# A nanobody against a Mucilaginibacter DUF3892 protein

The nanobody covers a surface built mostly from strands, with adjoining loops and part of a helix. Aromatic and aliphatic side chains lie there among charged ones, next to the start of the target chain. The target is a DUF3892 domain-containing protein from Mucilaginibacter, possibly just one domain of it.

Target sequence: MAVLRQVSCVTKRNYYFDPHEIIKSFGGEYLGFPWELPDYMVLHYIKTGMEKYYVQYGGRKIKIVVASHNGKEYLKAETDDYSPDTLLALPDCDVLKVVR

Starting nanobody: QVQLVESGGGLVQAGGSLRLSCAASGSSVSIYDVGWYRQAPGKQRELVAAIILHLGIGYADSVKGRFTISRDNAKNTVYLQMNSLKPGDTAVYYCNLLRVTEDGDSDYWGQGTQVTVSS

Folding the sequences together gives this model.
């Protein structure tokens, strides 16, 4: 069974060609420590079955899943349509680090 | 049945060093988030250091630069190297293996090892 981790923040690229590439990294806090992983590592851990990720929304855990757009893989909340709007609504990880 | 046995504690003068070991059996340490916690009398148990799978290593602010967590998967053992010890580091130190999944948590603890730092 894969390790389950909550994502509570994202960071966005300054530059991208495909809107589905906007999220650069995923992060959160675990055991009191902030963490952040690049999108390609999150994708890797999901695809290899090493980890599962979720966001908390409305008191529910919603899985982060691999989706495809124009032959390129990206990450979205399971309940999102094409745009990863649930993920894009999360706070920026850099802002959370500054406010701490 | 996962079992954890801590060793390496003892009495040491302030400024000294100790290396704690946590030998695991019944499962591989490599599949867990591993941690060292400590508890002084009358205080809550606090996380000192952790190796969090795929995310990295974290330290409590009070021990950064002085303590180092590591693991040896071949020996199935977790270590805590403690340098520049202070009287405030006096506590029982516990090793922890934690794995959180959709089906539940696996959370294993050792019996602890006493560290006493004299002034």
């Amino acid at each position: 069974m894969a390790v389950l981790r909550q994502v509570s923040c994202v960071t966005k690229r300054n530059y991208y060609f495909d809107p589905h590439e906007i999220i650069k990294s995923f992060g959160g806090e675990y055991l009191g420590f902030p963490w952040e992983l690049p999108d390609y590592m999150v994708l890797h851990y999901i695809k290899t079955g090493m980890e599962k990720y979720y966001v908390q929304y409305g008191g529910r855990k919603i899985k982060i899943v691999v989706a495809s757009h124009n032959g390129k893989e990206y990450l979205k909340a399971e309940t999102d349509d094409y745009s990863p709007d649930t993920l894009l609504a999360l706070p920026d990880c850099d802002v959370l680090k500054v406010v701490r | 049945q996962v079992q954890l046995v801590e060793s390496g504690g003892g009495l040491v003068q302030a400024g000294g060093s100790l290396r704690l070991s946590c030998a695991a059996s019944g499962s591989s340490v490599s599949i867990y988030d591993v941690g060292w916690y400590r508890q002084a009398p009358g205080k809550q148990r606090e996380l000192v250091a952790a190796i969090i799978l795929h995310l990295g290593i974290g330290y409590a602010d009070s021990v950064k630069g002085r303590f180092t967590i590591s693991r040896d998967n071949a020996k199935n053992t977790v270590y805590l190297q403690m340098n520049s010890l202070k009287p405030g580091d006096t506590a029982v130190y516990y090793c922890n293996l934690l794995r959180v999944t959709e089906d539940g948590d696996s959370d294993y603890w050792g019996q602890g090892t006493q560290v006493t730092v004299s002034s």

All structures and binding outcomes here come from computation, and none is measured. Numbering runs sequentially along each chain, without an antibody numbering scheme. Every substitution is in the binder, and each design is compared with the template, the best design up to that point.

## Design 1: His54 to Tyr

His54 in CDR2 rests against target Tyr45, Met50 and Glu51, and hydrogen-bonds to Glu51. How does a larger ring fare?

Prediction: The design ranks worse. Tyrosine keeps the same neighbours but loses the hydrogen bond, which suggests that packing alone is not enough here.

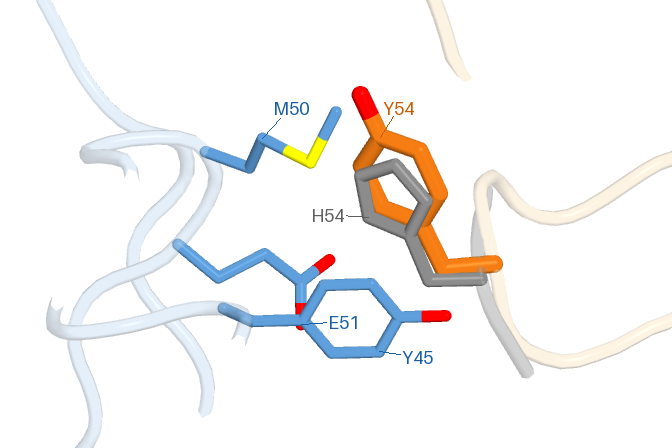
His54 to Tyr beside target Tyr45, Met50 and Glu51, with the old side chain gray, the new one orange and target residues blue. Throughout, dashed lines are the polar contacts of just the one model drawn; some don't hold up in repeat predictions, and the text doesn't count them.

## Design 2: Asp103 to Glu

Asp103 in CDR3 lies against target Met1. What does lengthening the acid do?

Prediction: The substitution is tolerated, but not kept. Glutamate also touches Met1, and its extra reach finds no new partner.

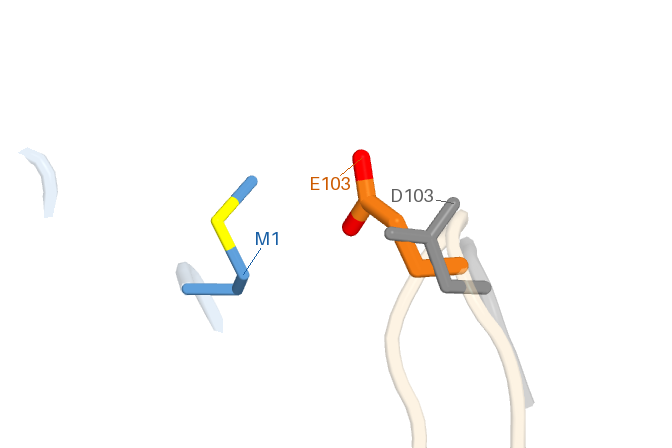
Asp103 to Glu beside target Met1.

## Design 3: Asp33 to Pro

Asp33 in CDR1 forms a salt bridge with target Arg5, and both touches and hydrogen-bonds to target Tyr30. What happens with proline?

Prediction: The design ranks far worse, with no reliable binding arrangement. Proline cannot supply those polar bonds and also constrains the backbone, and either could be responsible.

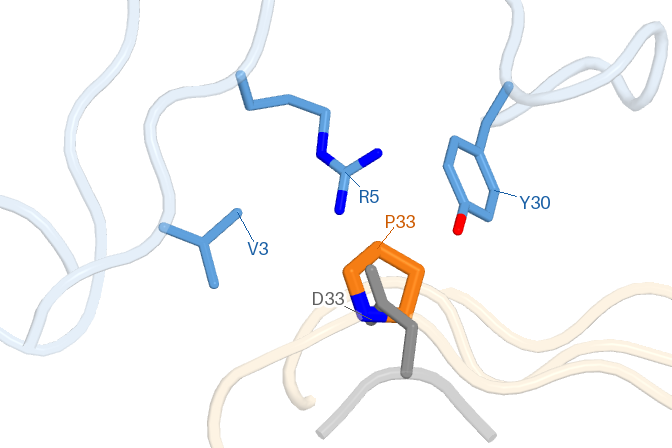
Asp33 to Pro near target Val3, Arg5 and Tyr30.

## Design 4: Val100 to Ile, Asp103 to Glu, Asp105 to Lys

In CDR3, Val100 hydrogen-bonds backbone to backbone with target Leu4, Asp103 touches target Met1, and Asp105 has no consistent partner. How do these substitutions fare together?

Prediction: The modelled interface improves, and this design becomes the template. Ile100 keeps the backbone bond, Glu103 stays on Met1, and Lys105 makes no lasting contact. Binder Glu102 loses its salt bridge to target Lys63. The contacts do not explain the gain. Glu103 is neutral alone, so the other substitutions or the combination probably account for it.

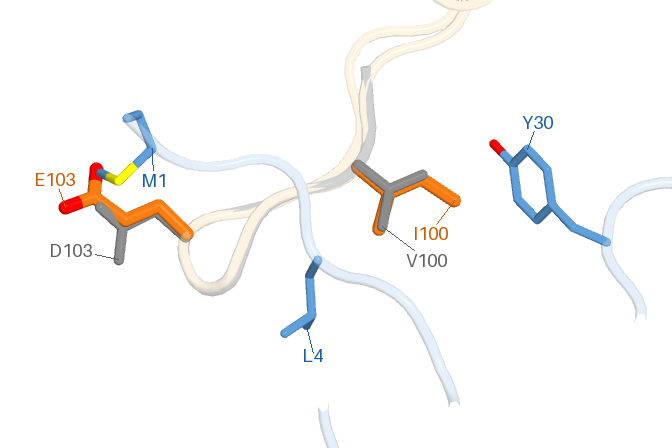
Val100 to Ile and Asp103 to Glu with target Met1, Leu4 and Tyr30.

## Design 5: His54 to Arg

His54 still sits against target Tyr45, Met50 and Glu51, hydrogen-bonded to the last. What does a long, basic side chain do here?

Prediction: The substitution is advantageous and joins the template. Arginine keeps the packing, forms a salt bridge with Glu51 and hydrogen-bonds to the Met50 backbone. These bonds apparently outweigh its closeness to the positive charge of target Arg5.

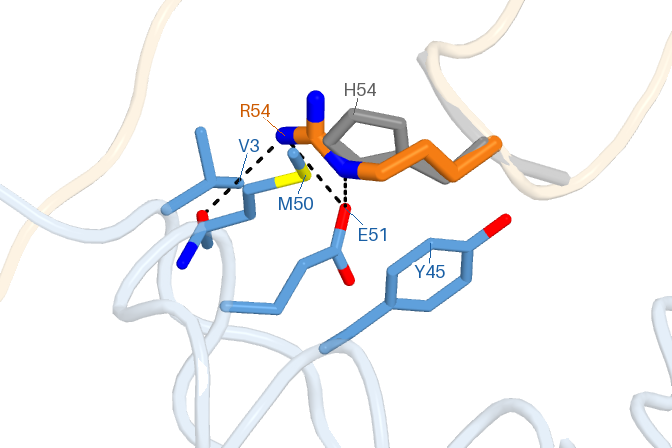
His54 to Arg among target Val3, Tyr45, Met50 and Glu51.

## Design 6: Arg54 to Leu

Arg54 combines packing against target Tyr45, Met50 and Glu51 with polar bonds to the latter two, close to target Arg5. How does a purely hydrophobic residue compare?

Prediction: The modelled interface deteriorates sharply. Leucine retains the packing, and binder Ile52 gains contact with target Phe33, but the salt bridge and hydrogen bond vanish. Their loss probably costs more than relieving the like-charge pairing saves.

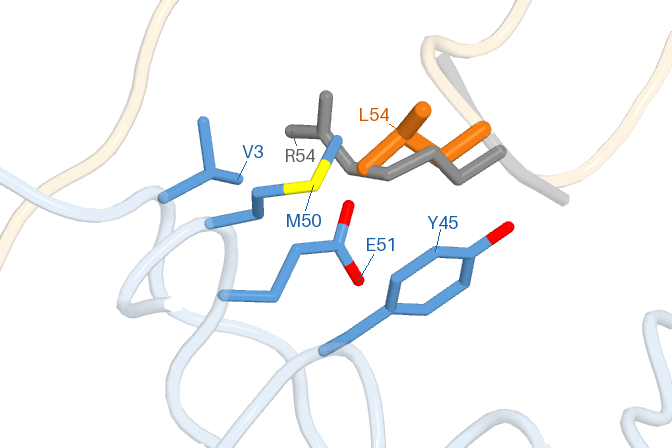
Arg54 to Leu among target Val3, Tyr45, Met50 and Glu51.

## Design 7: Asp33 to Tyr, Arg54 to Trp, Leu55 to Trp

Asp33 bonds to target Arg5 and Tyr30, and Arg54 to target Met50 and Glu51. Leu55 in CDR2 nestles against target Arg5, Trp35 and Leu37. What follows when all become aromatic?

Prediction: The design ranks far worse, and its placement on the target is uncertain. Lost charge pairs and added bulk are plausible causes, but no single substitution can be blamed.

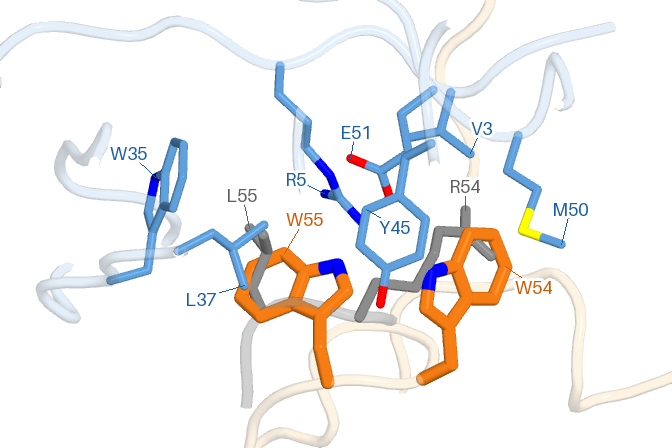
Leu55 to Trp and Arg54 to Trp, laid onto the template's pose, with target Val3, Arg5, Trp35, Leu37, Tyr45, Met50 and Glu51.

## Design 8: Ala50 to Phe

Ala50 in CDR2 only grazes target Leu31 and Phe33. What does a large ring change?

Prediction: The ranking holds about level, so the template stays. Phe50 meets target Tyr30 and Phe33, binder Leu98 reaches Tyr30, and Arg54 is no longer close to target Arg5. There seems to be room for the ring, though why these changes bring no gain is unclear.

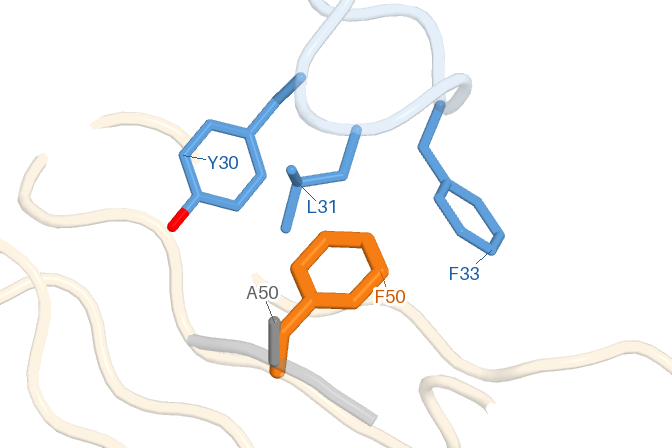
Ala50 to Phe beside target Tyr30, Leu31 and Phe33.

## Design 9: Tyr59 to Glu

Tyr59 in CDR2 brushes target Phe33. Does swapping its ring for an acid matter?

Prediction: The substitution is tolerated without being adopted. Glutamate is just as marginal to Phe33, suggesting that this side chain contributes little.

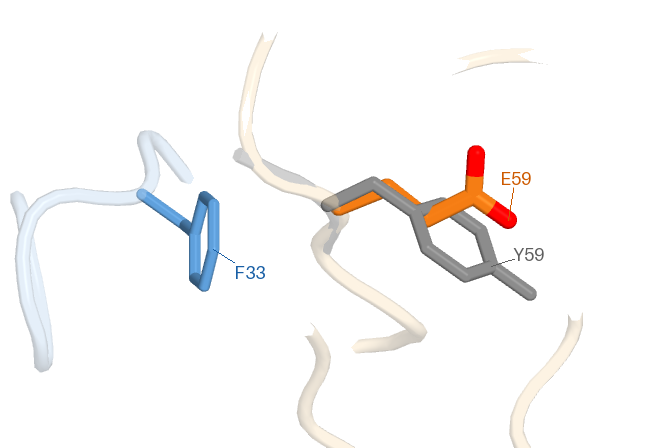
Tyr59 to Glu near target Phe33.

## Design 10: Glu103 to Tyr

Glu103 lies against target Met1. How does an aromatic residue fare beside that methionine?

Prediction: The design ranks about the same and is not kept. Tyrosine maintains the Met1 contact, while binder Glu102 slips off target Leu4. Aspartate, glutamate and tyrosine all serve similarly, so this position appears undemanding.

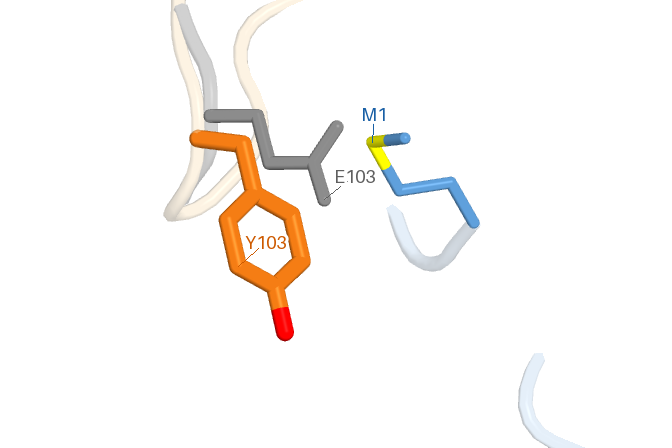
Glu103 to Tyr beside target Met1.

## Design 11: Arg54 to Tyr

Arg54 lies against target Tyr45, pairs with target Glu51 and bonds to the target's Met50 backbone. Where does a ring bearing a hydroxyl leave the design?

Prediction: The substitution is severely damaging. Tyrosine touches all these residues but bonds to none. It already trails histidine, so a larger drop from arginine fits a site that rewards a polar partner for Glu51.

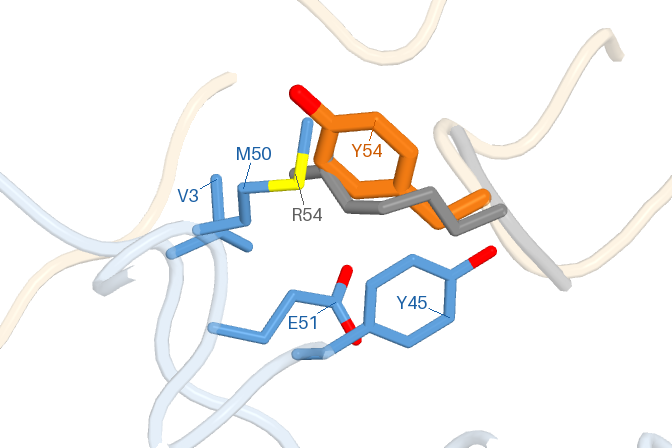
Arg54 to Tyr among target Val3, Tyr45, Met50 and Glu51.

## Design 12: Arg54 to Lys, Arg99 to His, Ile100 to Leu

Arg54 bonds to target Met50 and Glu51. In CDR3, Arg99 hydrogen-bonds to the target's Met1 backbone and touches its Val3, while Ile100 pairs backbones with target Leu4. What is the effect of chemically related replacements?

Prediction: The design ranks far worse and yields no dependable pose. Lysine lacks arginine's broad bonding group, histidine has less reach, and leucine branches differently from isoleucine. Any of these could matter, so lysine's own effect remains unknown.

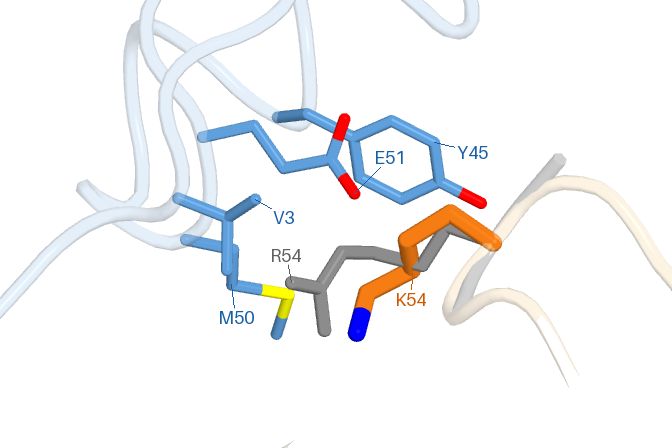
Arg54 to Lys among target Val3, Tyr45, Met50 and Glu51.

## Design 13: Glu102 to Arg

Glu102 in CDR3 rests on target Leu4 and Lys52, forming a salt bridge with the lysine. What does reversing its charge do?

Prediction: The modelled interface deteriorates. Arginine loses those contacts and brings positive charge near target Lys52 and Lys63, probably turning attraction into repulsion.

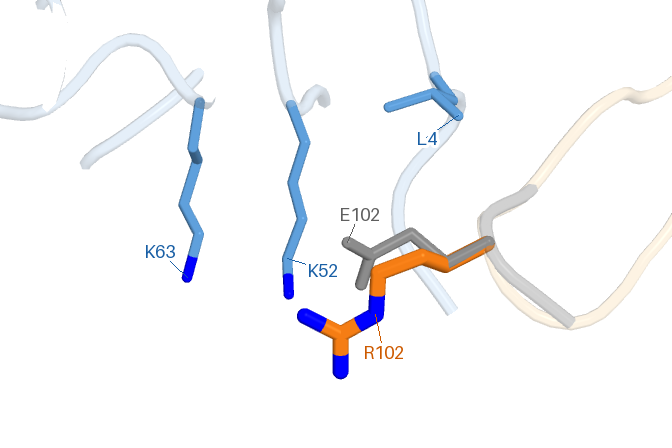
Glu102 to Arg near target Leu4, Lys52 and Lys63.

## Design 14: Ile52 to Lys, Gly58 to Leu, Glu103 to Thr

In CDR2, Ile52 lies against target Tyr30 and Gly58 skims target Phe33, while Glu103 in CDR3 touches target Met1. How does this combination compare?

Prediction: It ranks far worse, and the binder adopts a different pose. Binder Lys52 forms a salt bridge with target Glu51, Leu58 grazes Met1, and Thr103 has no stable contact. Putting a charge at a hydrophobic contact may drive the move, but that substitution is not tested alone.

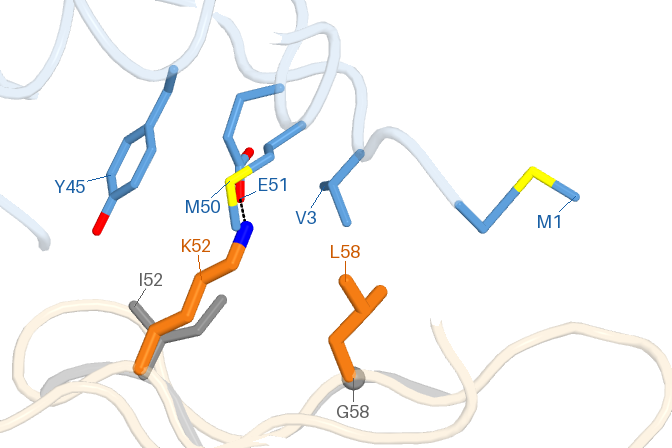
Ile52 to Lys and Gly58 to Leu, with the old binder laid onto the new pose, near target Met1, Val3, Tyr45, Met50 and Glu51.

## Design 15: Tyr59 to Ile

Tyr59 makes only glancing contact with target Phe33. What about a branched hydrophobic residue?

Prediction: The ranking is essentially unchanged, as is the template. Isoleucine hardly reaches Phe33 either, again suggesting a peripheral position.

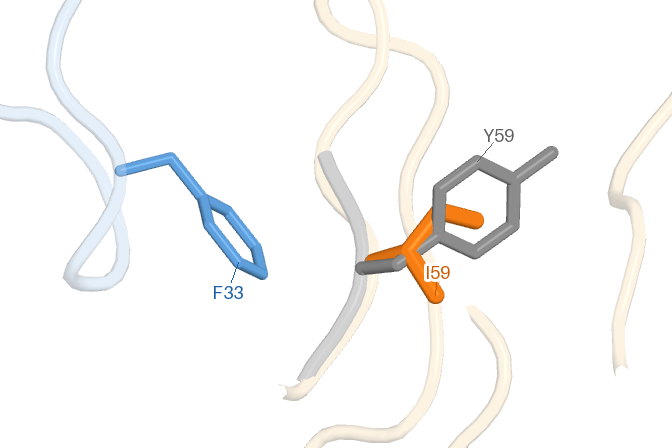
Tyr59 to Ile near target Phe33.

## Design 16: Gly58 to Phe

Gly58 has no side chain and scarcely meets target Phe33. What happens when it gains a ring?

Prediction: The design ranks better and becomes the template. Phe58 settles against Phe33, and binder Leu98 gains contact with target Leu31, although Arg99 leaves target Val3. Covering more of this hydrophobic patch is the likely benefit.

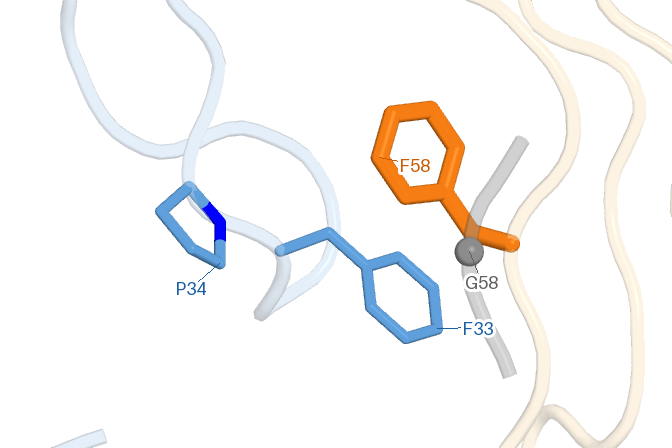
Gly58 to Phe beside target Phe33 and Pro34.

## Design 17: Ile52 to Val, Leu55 to Gly, Leu98 to Glu

Ile52 touches target Tyr30 and Leu31, Leu55 sits against target Arg5, Trp35 and Leu37, and Leu98 in CDR3 also meets Leu31. What comes of shortening the first two and charging the third?

Prediction: The combination is highly damaging. Val52 retains only Tyr30, Glu98 moves to Tyr30, and Gly55 merely skims target Trp35, Glu36 and Leu37. Binder Tyr37, Ala50 and Phe58 pick up contacts, but Asp33 loses its hydrogen bond to Tyr30 and Glu102 leaves target Leu4. Reduced hydrophobic packing probably contributes, though the individual effects cannot be separated.

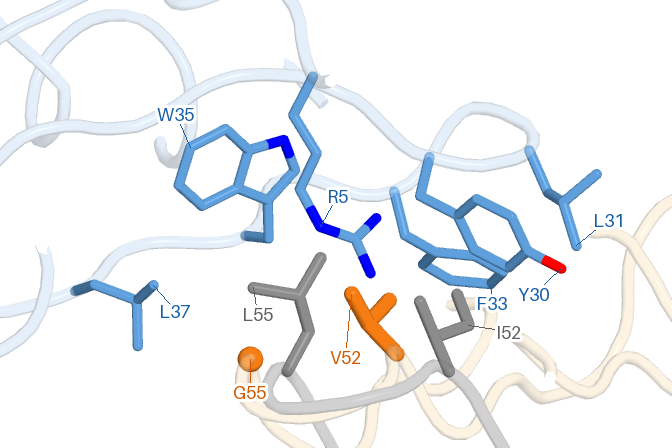
Ile52 to Val and Leu55 to Gly with target Arg5, Tyr30, Leu31, Phe33, Trp35 and Leu37.

## Design 18: Leu55 to Glu

Leu55 lies between the target's charged Arg5 and its hydrophobic Trp35 and Leu37. How does an acid fare in this mixed setting?

Prediction: The design ranks far worse. Glutamate keeps those neighbours, forms a salt bridge with Arg5 and hydrogen-bonds to target Tyr53, but also approaches the negative target Glu51. Elsewhere, binder Phe58 gains target Pro34 and Trp35, and Leu98 trades target Leu31 for Tyr30. Burying a charge among hydrophobic residues, near another acid, probably costs more than the new bonds return.

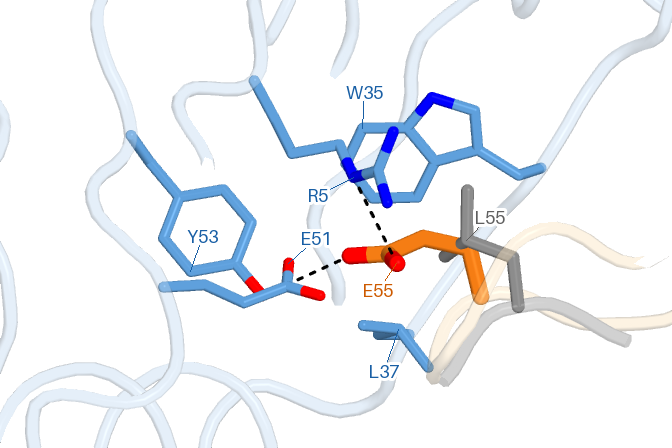
Leu55 to Glu among target Arg5, Trp35, Leu37, Glu51 and Tyr53.

## The resulting nanobody

Design 16 is the best overall. It carries His54 to Arg, Gly58 to Phe, Val100 to Ile, Asp103 to Glu and Asp105 to Lys, and it ranks far better than the start, with a confidently predicted interface.

Final sequence: QVQLVESGGGLVQAGGSLRLSCAASGSSVSIYDVGWYRQAPGKQRELVAAIILRLGIFYADSVKGRFTISRDNAKNTVYLQMNSLKPGDTAVYYCNLLRITEEGKSDYWGQGTQVTVSS

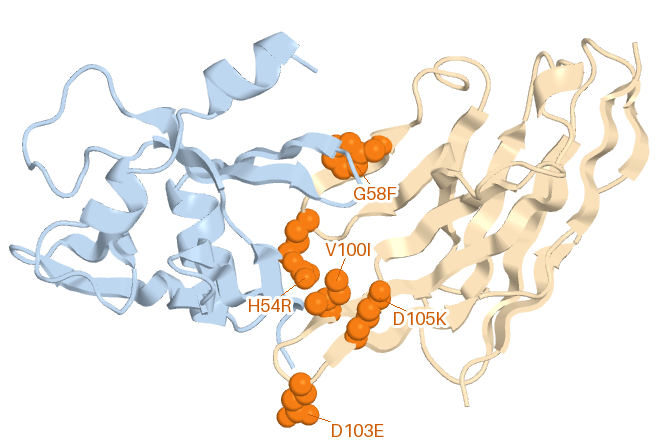
The whole final complex, with the target pale blue, the binder pale orange and side chains that differ from the start as orange spheres.

## What this target wants from a binder

The predictions favor arginine at binder position 54, where it packs against target Tyr45 and Met50 and pairs with Glu51. They also favor leucine at 55 against target Trp35 and Leu37, phenylalanine at 58 against target Phe33, and glutamate at 102 facing target Lys52 and Lys63.

Other contacts look worth preserving, on less direct evidence. Binder Asp33 hydrogen-bonds to target Tyr30, although its salt bridge to Arg5 is absent from the final model. Framework Leu47, together with Ile52 and Leu98, covers target Leu31 and nearby aromatic residues. Binder Leu53, Arg99 and Ile100 hold the start of the target chain through hydrogen bonds involving backbone atoms. Positions 50, 59 and 103 accept the single substitutions tried, without predicted gain.

The predictions argue against proline at 33, leucine or tyrosine at 54, an acid at 55 and a positive charge at 102. On this surface, a new salt bridge appears to help only when the surroundings also suit the charge.